Nanobody design against Lsr2

The target was Lsr2, a DNA-binding protein of actinomycetes. The site lay mainly along a strand near its N-terminus, together with the adjoining loops and nearby strand residues.

Target sequence: MVQRVHVVLEDDLDRSPADETVSFALDGVNYEIDLSAANAAKLRDDLANWVANGRRTGGRKSLAPASAARGGGTGRSKADLAKIRTWARDNGHPVSDRGRISASVQEAYDQANA

Starting nanobody (VHH): EVQLQASGGGLVQAGGSLRLSCAASGRTLIDYAVAWFRQAPGKEREFVTAIRMNRHLTSYTDSVKGRFTISRDNAKNTVYLEMNSLKPEDTAVYYCATGRAGDFDLTPEEEKYDYWGQGTQVTVSS

A model of the two together, with the target as the first chain:
């Protein structure tokens, strides 16, 4: 049986009907606020100059955990890294058994094995 | 654990008003939804209304929308149900219940509510 339920969300500032929930952060503290369309627009307008002049950092990537952020094809697999280490040892390049392989060693590998 | 005490029921004439209270003890309900259900004689218990304790988010079943208003007082850990324009068909035992809820999950499903009060009788005479 389907029971009809009417949901009411009110603006946190003036208790008018809310149309959306806006997320924002200040100094590393995250907030959510329920706002009417008018108050959401006002909030965004009030922040527009600050946003335009700020440097955008990480937060957007969490909404699209994906594919674009990791770029999968630019990273090297564990097997590929092992091949590079073996080659580097055989060819006198400084490399450890673990950890990162320097960009210069990786580039040398790529040039020699292209 | 949460203990709920529903109160404020009584006898009222049709068209009258009544205010129910649901006082909670044992823990603060800030992360919870509180709902009112009612059970009329010979009927299954039904959802009436719910509220989130940490936002201005409420829900109502069709039969009470516009007549009933749910509200909260977080300082007193208490939820209220203002019932106006009462009808004989509103006669029931009214129960408050609480459970943890998602952001928009003011569900009519009883299974989502972990703690229940004993109920308070509302009788509306014609």
């Amino acid at each position: 049986m389907v029971q009809r339920v009417h949901v009411v969300l009110e603006d946190d500032l003036d208790r008018s009907p809310a149309d959306e929930t806006v997320s924002f952060a200040l100094d590393g503290v995250n907030y959510e606020i329920d706002l009417s369309a008018a108050n959401a627009a006002k909030l965004r307008d009030d922040l527009a100059n600050w946003v335009a002049n700020g440097r955008r950092t990480g937060g957007r990537k969490s909404l699209a955990p994906a594919s674009a952020a990791r770029g999968g094809g630019t990273g090297r697999s564990k097997a590929d890294l092992a091949k590079i280490r073996t080659w580097a040892r055989d060819n006198g390049h400084p490399v450890s058994d673990r950890g990162r392989i320097s960009a210069s060693v990786q580039e040398a590998y790529d040039q020699a094995n292209a | 654990e949460v203990q709920l005490q529903a109160s404020g029921g009584g006898l009222v004439q049709a068209g009258g008003s009544l205010r129910l209270s649901c006082a909670a003890s044992g823990r603060t309900l800030i992360d919870y939804a509180v709902a009112w259900f009612r059970q009329a004689p010979g009927k299954e218990r039904e959802f009436v209304t719910a509220i989130r304790m940490n936002r201005h988010l409420t829900s109502y079943t069709d039969s009470v929308k516009g007549r009933f208003t749910i509200s909260r007082d977080n300082a007193k850990n208490t939820v209220y149900l203002e019932m106006n324009s009462l009808k004989p068909e509103d006669t029931a035992v009214y129960y408050c219940a609480t459970g943890r809820a998602g952001d928009f999950d003011l569900t009519p499903e009883e299974e989502k509510y972990d703690y229940w009060g004993q109920g308070t009788q509302v009788t509306v005479s014609s």

All structures and binding effects described here were computed, and none was measured. Numbering is sequential along each chain, with no antibody scheme applied.

In the starting model, the binder's CDR2 and the framework after it ran alongside the target strand, with binder H56, T58 and Y60 making backbone hydrogen bonds to target E10, V8 and H6 respectively. Each trial made a swap in the current lead, meaning the best binder design so far.

Trial 1 was L57→F, predicted to be a weaker binder than the starting design, which remained the current lead. The CDR2 leucine had rested against target L9. The phenylalanine variant could not be placed reliably, so a poor fit for the larger, rigid ring was only a possible explanation.

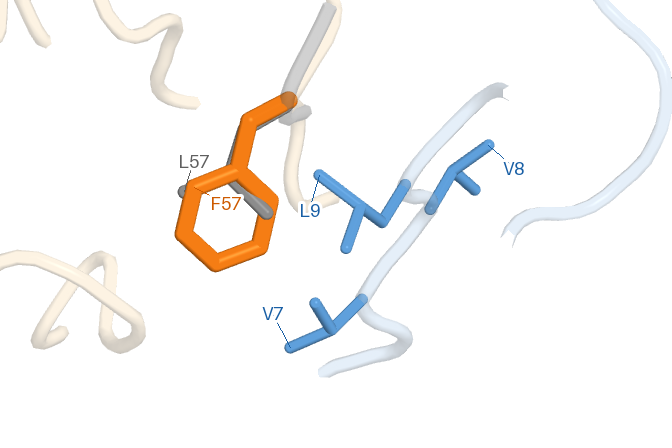
Binder swap L57→F, with the old side chain in gray, the new one in orange, and target V7, V8 and L9 in blue. Only one of the repeated predictions is pictured each time, with dashes for its possible hydrogen bonds; the discussion ignores those that don't recur across predictions.

In trial 2, the T58→Y mutant was expected to bind more avidly than the current lead. Threonine at this CDR2 position had offered only its backbone bond to target V8. Tyrosine kept that bond, lay against target V8 and E10, and hydrogen bonded to E10, while binder T61 settled against target Q3. A broad ring with a polar tip probably suited a spot where a hydrophobic residue adjoined an acidic one. The swap was carried forward.

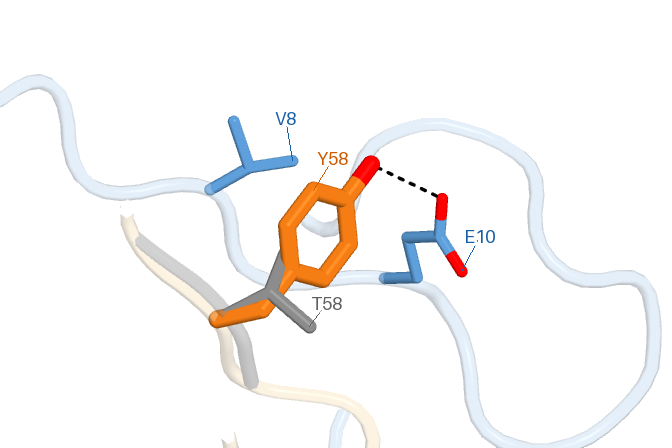
Binder swap T58→Y beside target V8 and E10.

Trial 3, R55→P, was one to drop, with far worse predicted binding. The CDR2 arginine had formed a salt bridge with target D34 and a hydrogen bond to target T21. No dependable binding arrangement emerged for proline, which lacks the charge and may also have distorted the loop.

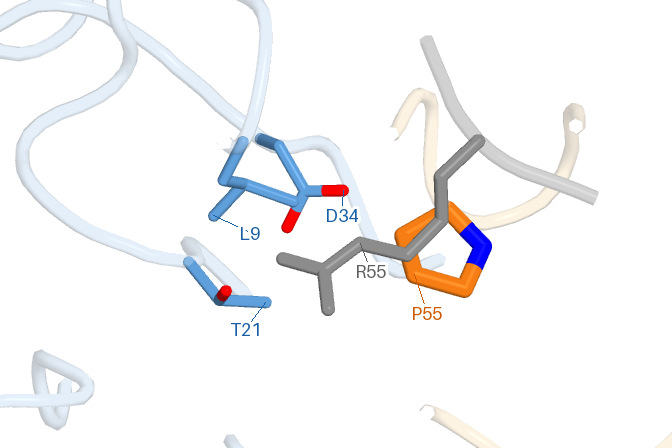
Binder swap R55→P with target L9, T21 and D34.

In trial 4, S59→R was predicted to leave the binder far less able to bind. The small CDR2 serine had sat against target V7, and arginine reached both V5 and V7. Binder T61 gained a hydrogen bond to the backbone of target R4, but binder T61, D62 and P108 lost their packing against target Q3, H6 and V5 respectively. The long, charged side chain seemed to gain its reach at the expense of the surrounding interface.

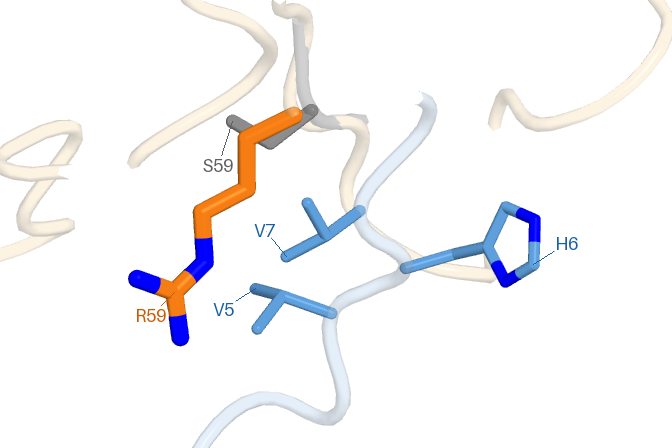
Binder swap S59→R alongside target V5, H6 and V7.

Trial 5 was R55→A, modelled as a much weaker binder than the current lead. Alanine only grazed target D34, and both the salt bridge and the bond to target T21 were gone. New contact between binder L57 and target V7 did not compensate. Since alanine lacks proline's backbone constraint, the result suggested that the arginine side chain itself mattered.

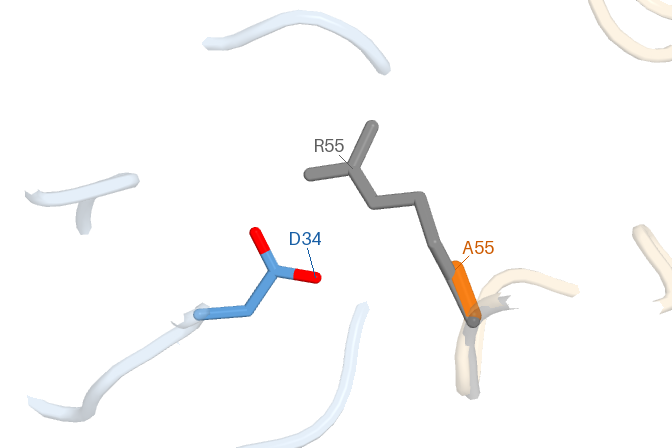
Binder swap R55→A near target D34, with the old binder laid onto the new pose.

In trial 6, the L57→V mutant was expected to bind less avidly than the current lead. Valine still met target L9, as leucine had, so the contacts did not explain the loss. The shorter side chain may have filled the space less well.

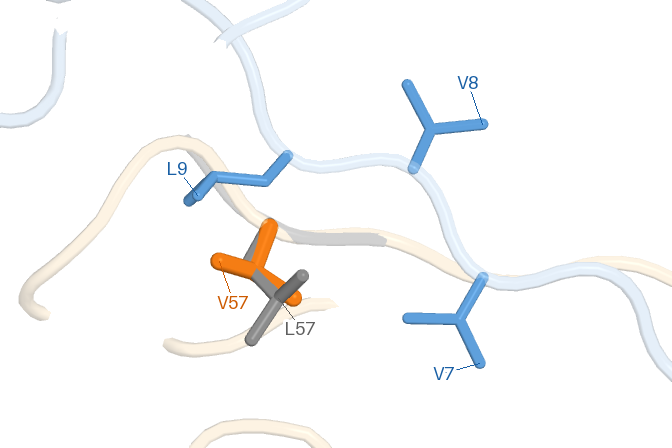
Binder swap L57→V with target V7, V8 and L9, the old binder superimposed on the new pose.

Trial 7, R55→M, was dropped for worse predicted binding. Methionine merely brushed target L9 and D34 in place of arginine's polar bonds, while binder L57 picked up target V7. The loss was smaller than with alanine or proline, perhaps because a long, flexible chain preserved some of arginine's shape without its charge.

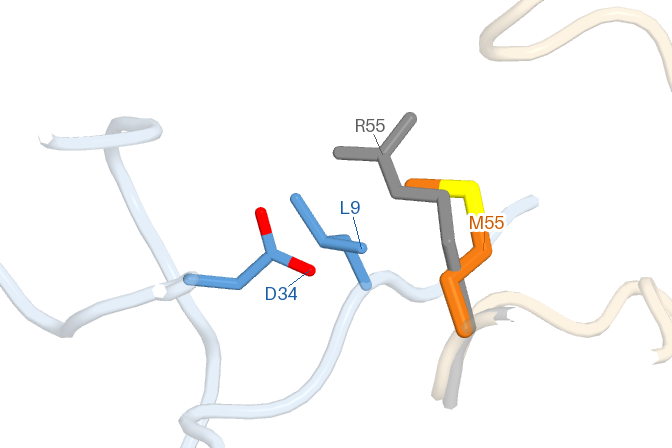
Binder swap R55→M near target L9 and D34, with the old binder laid onto the new pose.

In trial 8, L57→D was predicted to leave the binder far less able to bind. Where leucine had covered target L9, the aspartate variant had no trustworthy placement. A likely reason was the cost of drawing a charged group out of water and against a hydrophobic side chain.

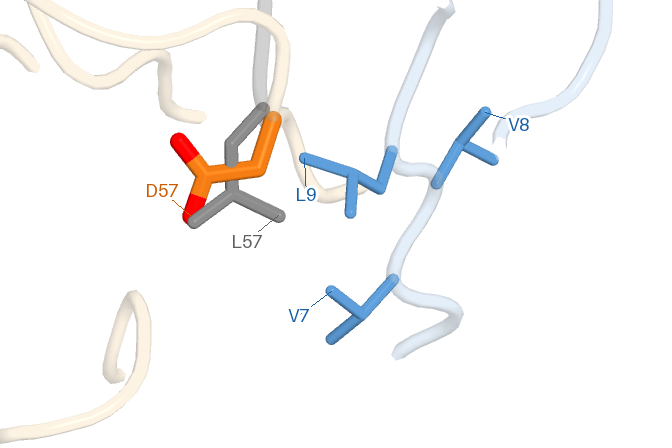
Binder swap L57→D with target V7, V8 and L9, the variant laid onto the earlier design's pose.

Trial 9 was Y58→L, computed to be a weaker binder than the current lead. Leucine retained the backbone bond to target V8 and still touched target E10, but gave up tyrosine's packing against V8 and its hydrogen bond to E10. Although binder L57 gained contact with target V7, a purely hydrophobic side chain apparently could not do all that tyrosine did.

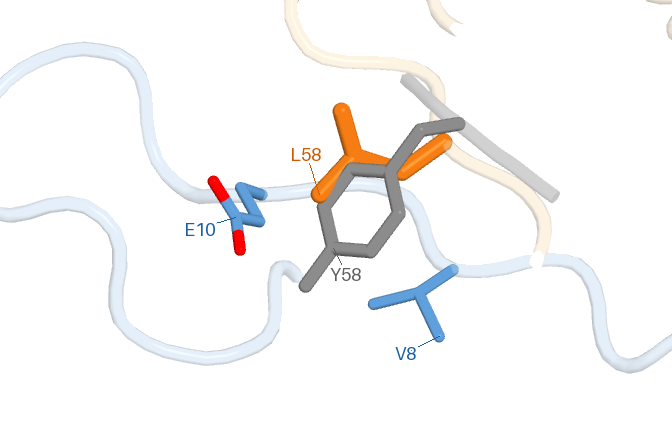
Binder swap Y58→L beside target V8 and E10.

In trial 10, the R55→V mutant was expected to bind far less avidly than the current lead. Its position on the target was too uncertain for contacts to be read. A short, uncharged side chain presumably could not replace arginine's salt bridge to target D34, in keeping with the alanine result.

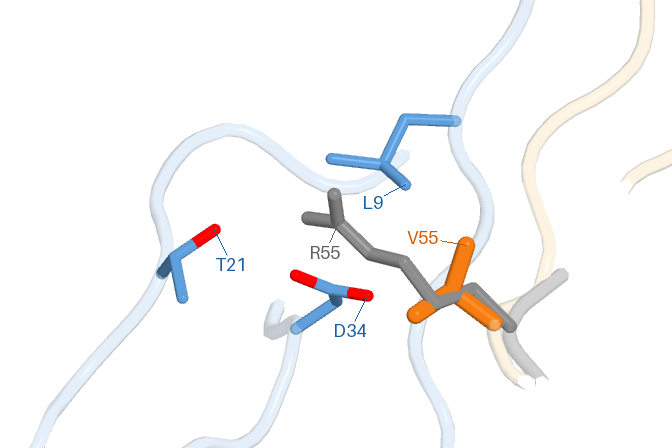
Binder swap R55→V with target L9, T21 and D34, the variant superimposed on the earlier design's pose.

Trial 11, L57→S, was set aside, as it was predicted to bind worse. Serine kept contact with target L9 and even added a hydrogen bond to the backbone of target V8. That bond probably did not repay the loss of leucine's hydrophobic surface.

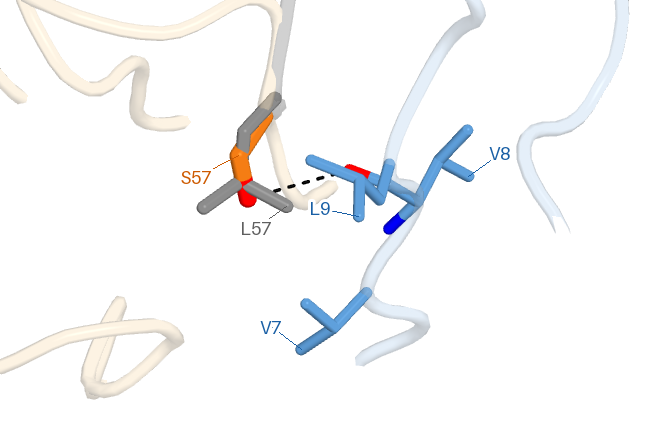
Binder swap L57→S alongside target V7, V8 and L9.

In trial 12, H56→W was predicted to leave the binder better able to bind. Like the CDR2 histidine, tryptophan made a backbone bond to target E10 and lay against target E10 and R15. Histidine's hydrogen bond to R15 disappeared, as did the one from binder R55 to target T21, so the contacts alone did not explain the gain. The larger ring may have covered E10 and R15 more fully, and tryptophan often pairs well with arginine's positive charge. The swap joined T58→Y in the current lead.

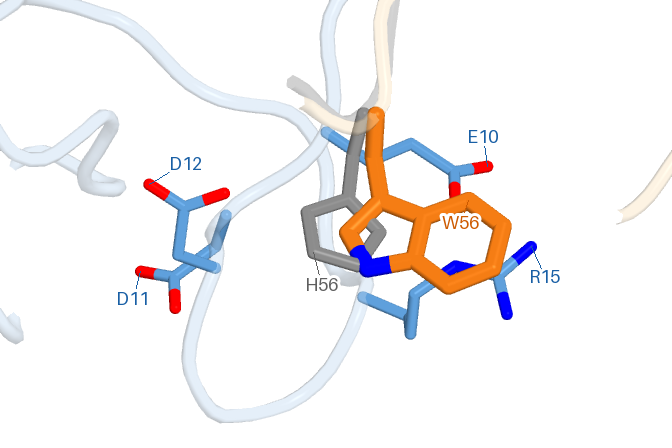
Binder swap H56→W with target E10, D11, D12 and R15, the old binder laid onto the new pose.

Trial 13 was Y58→R, modelled as a weaker binder than the current lead. Arginine kept the backbone bond to target V8 and formed a salt bridge with target E10, but lost tyrosine's packing and brought its positive charge near target R15. Those costs seemed to outweigh both the bridge and new contacts from binder F47 to target Q3 and binder K65 to target H6.

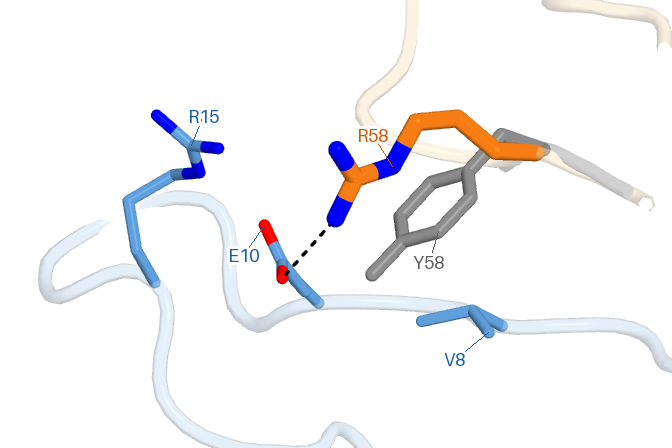
Binder swap Y58→R with target V8, E10 and R15.

In trial 14, the Y58→L mutant, now made alongside W56, was expected to bind less avidly than the current lead. Leucine again lost the packing against target V8 and the hydrogen bond to target E10. The binder shifted on the target, and its F47 and K65 gained contacts with target Q3 and H6. The predicted preference for tyrosine thus held with either residue at binder position 56.

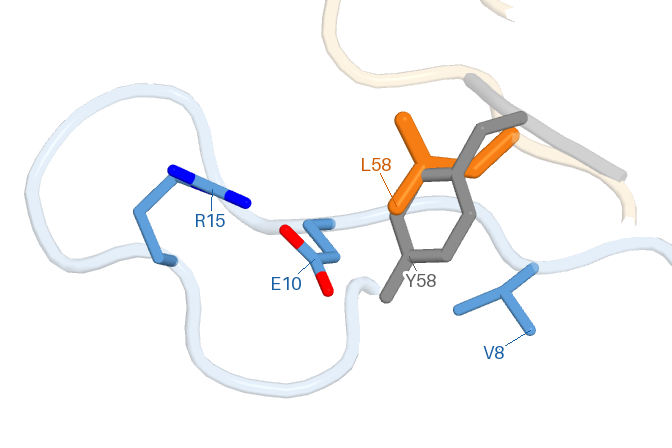
Binder swap Y58→L with target V8, E10 and R15.

Trial 15, Y58→E, was one to drop, with far worse computed binding. The backbone bond to target V8 survived and binder K65 met target H6, but the ring's contacts were gone and a negative charge now sat beside target E10. Repulsion added to lost packing could account for the size of the setback.

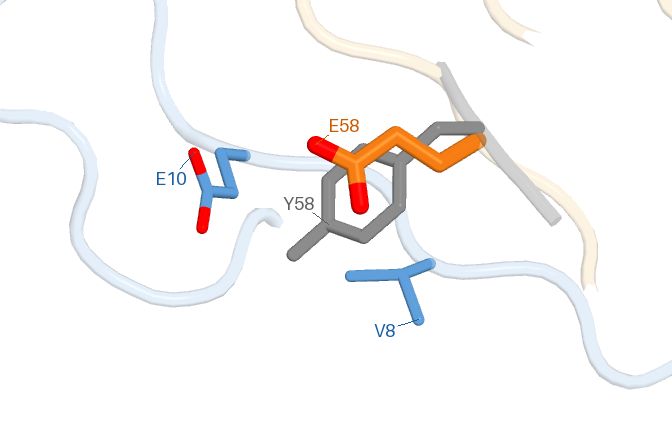
Binder swap Y58→E beside target V8 and E10.

In trial 16, Y58→A was predicted to leave the binder less able to bind. Of tyrosine's contacts, only the backbone bond to target V8 remained. Binder S59 switched from target V7 to V5, binder P108 switched from target V5 to Q3, and binder K65 touched target H6. The tyrosine may therefore have helped seat the binder along the strand.

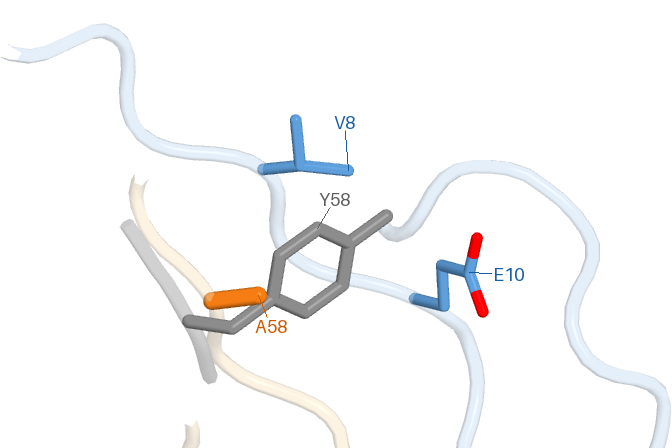
Binder swap Y58→A beside target V8 and E10.

The best design overall was T58→Y + H56→W, each swap having improved predicted binding in its own trial. It was predicted to bind far better than the start, with moderate confidence in the modelled interface.

Final nanobody: EVQLQASGGGLVQAGGSLRLSCAASGRTLIDYAVAWFRQAPGKEREFVTAIRMNRWLYSYTDSVKGRFTISRDNAKNTVYLEMNSLKPEDTAVYYCATGRAGDFDLTPEEEKYDYWGQGTQVTVSS

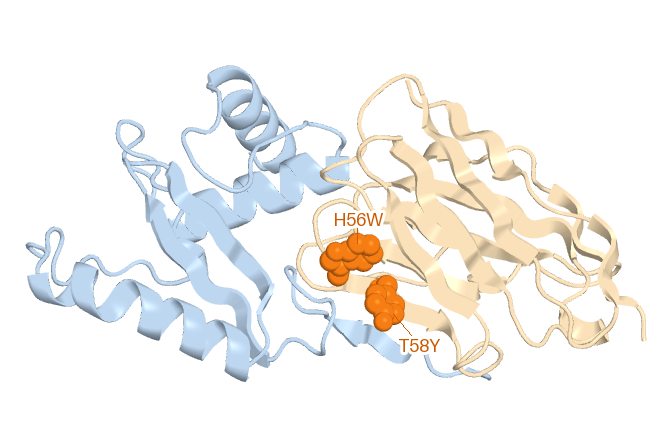
The whole final complex, with the target in pale blue, the binder in pale orange, and the changed binder side chains W56 and Y58 as orange spheres.

Against this target, the predictions favored a binder that paired with the N-terminal strand, through backbone bonds from binder positions 56, 58, 60 and 62 to target E10, V8, H6 and R4. Binder F47 and the CDR3 residue P108 met target V5, and binder Y60, T61 and D62 lay along the target between Q3 and V8, though none of these was varied. Within CDR2, the preferred side chains were a long, positive arginine at 55 facing target D34, a large aromatic tryptophan at 56 over target E10 and R15, and a medium-sized hydrophobic leucine at 57 against target L9. Position 58 did best with tyrosine, which offered a ring for target V8 and a hydrogen bond for target E10. Serine was preferred at 59, although arginine was the only alternative tried.

The predictions argued against uncharged residues at binder position 55, especially short ones, against larger, smaller or acidic replacements at 57, and against giving up the ring at 58, above all for an acid. They also favored judging a swap by the whole interface, since an added hydrogen bond or salt bridge repeatedly came with weaker predicted binding.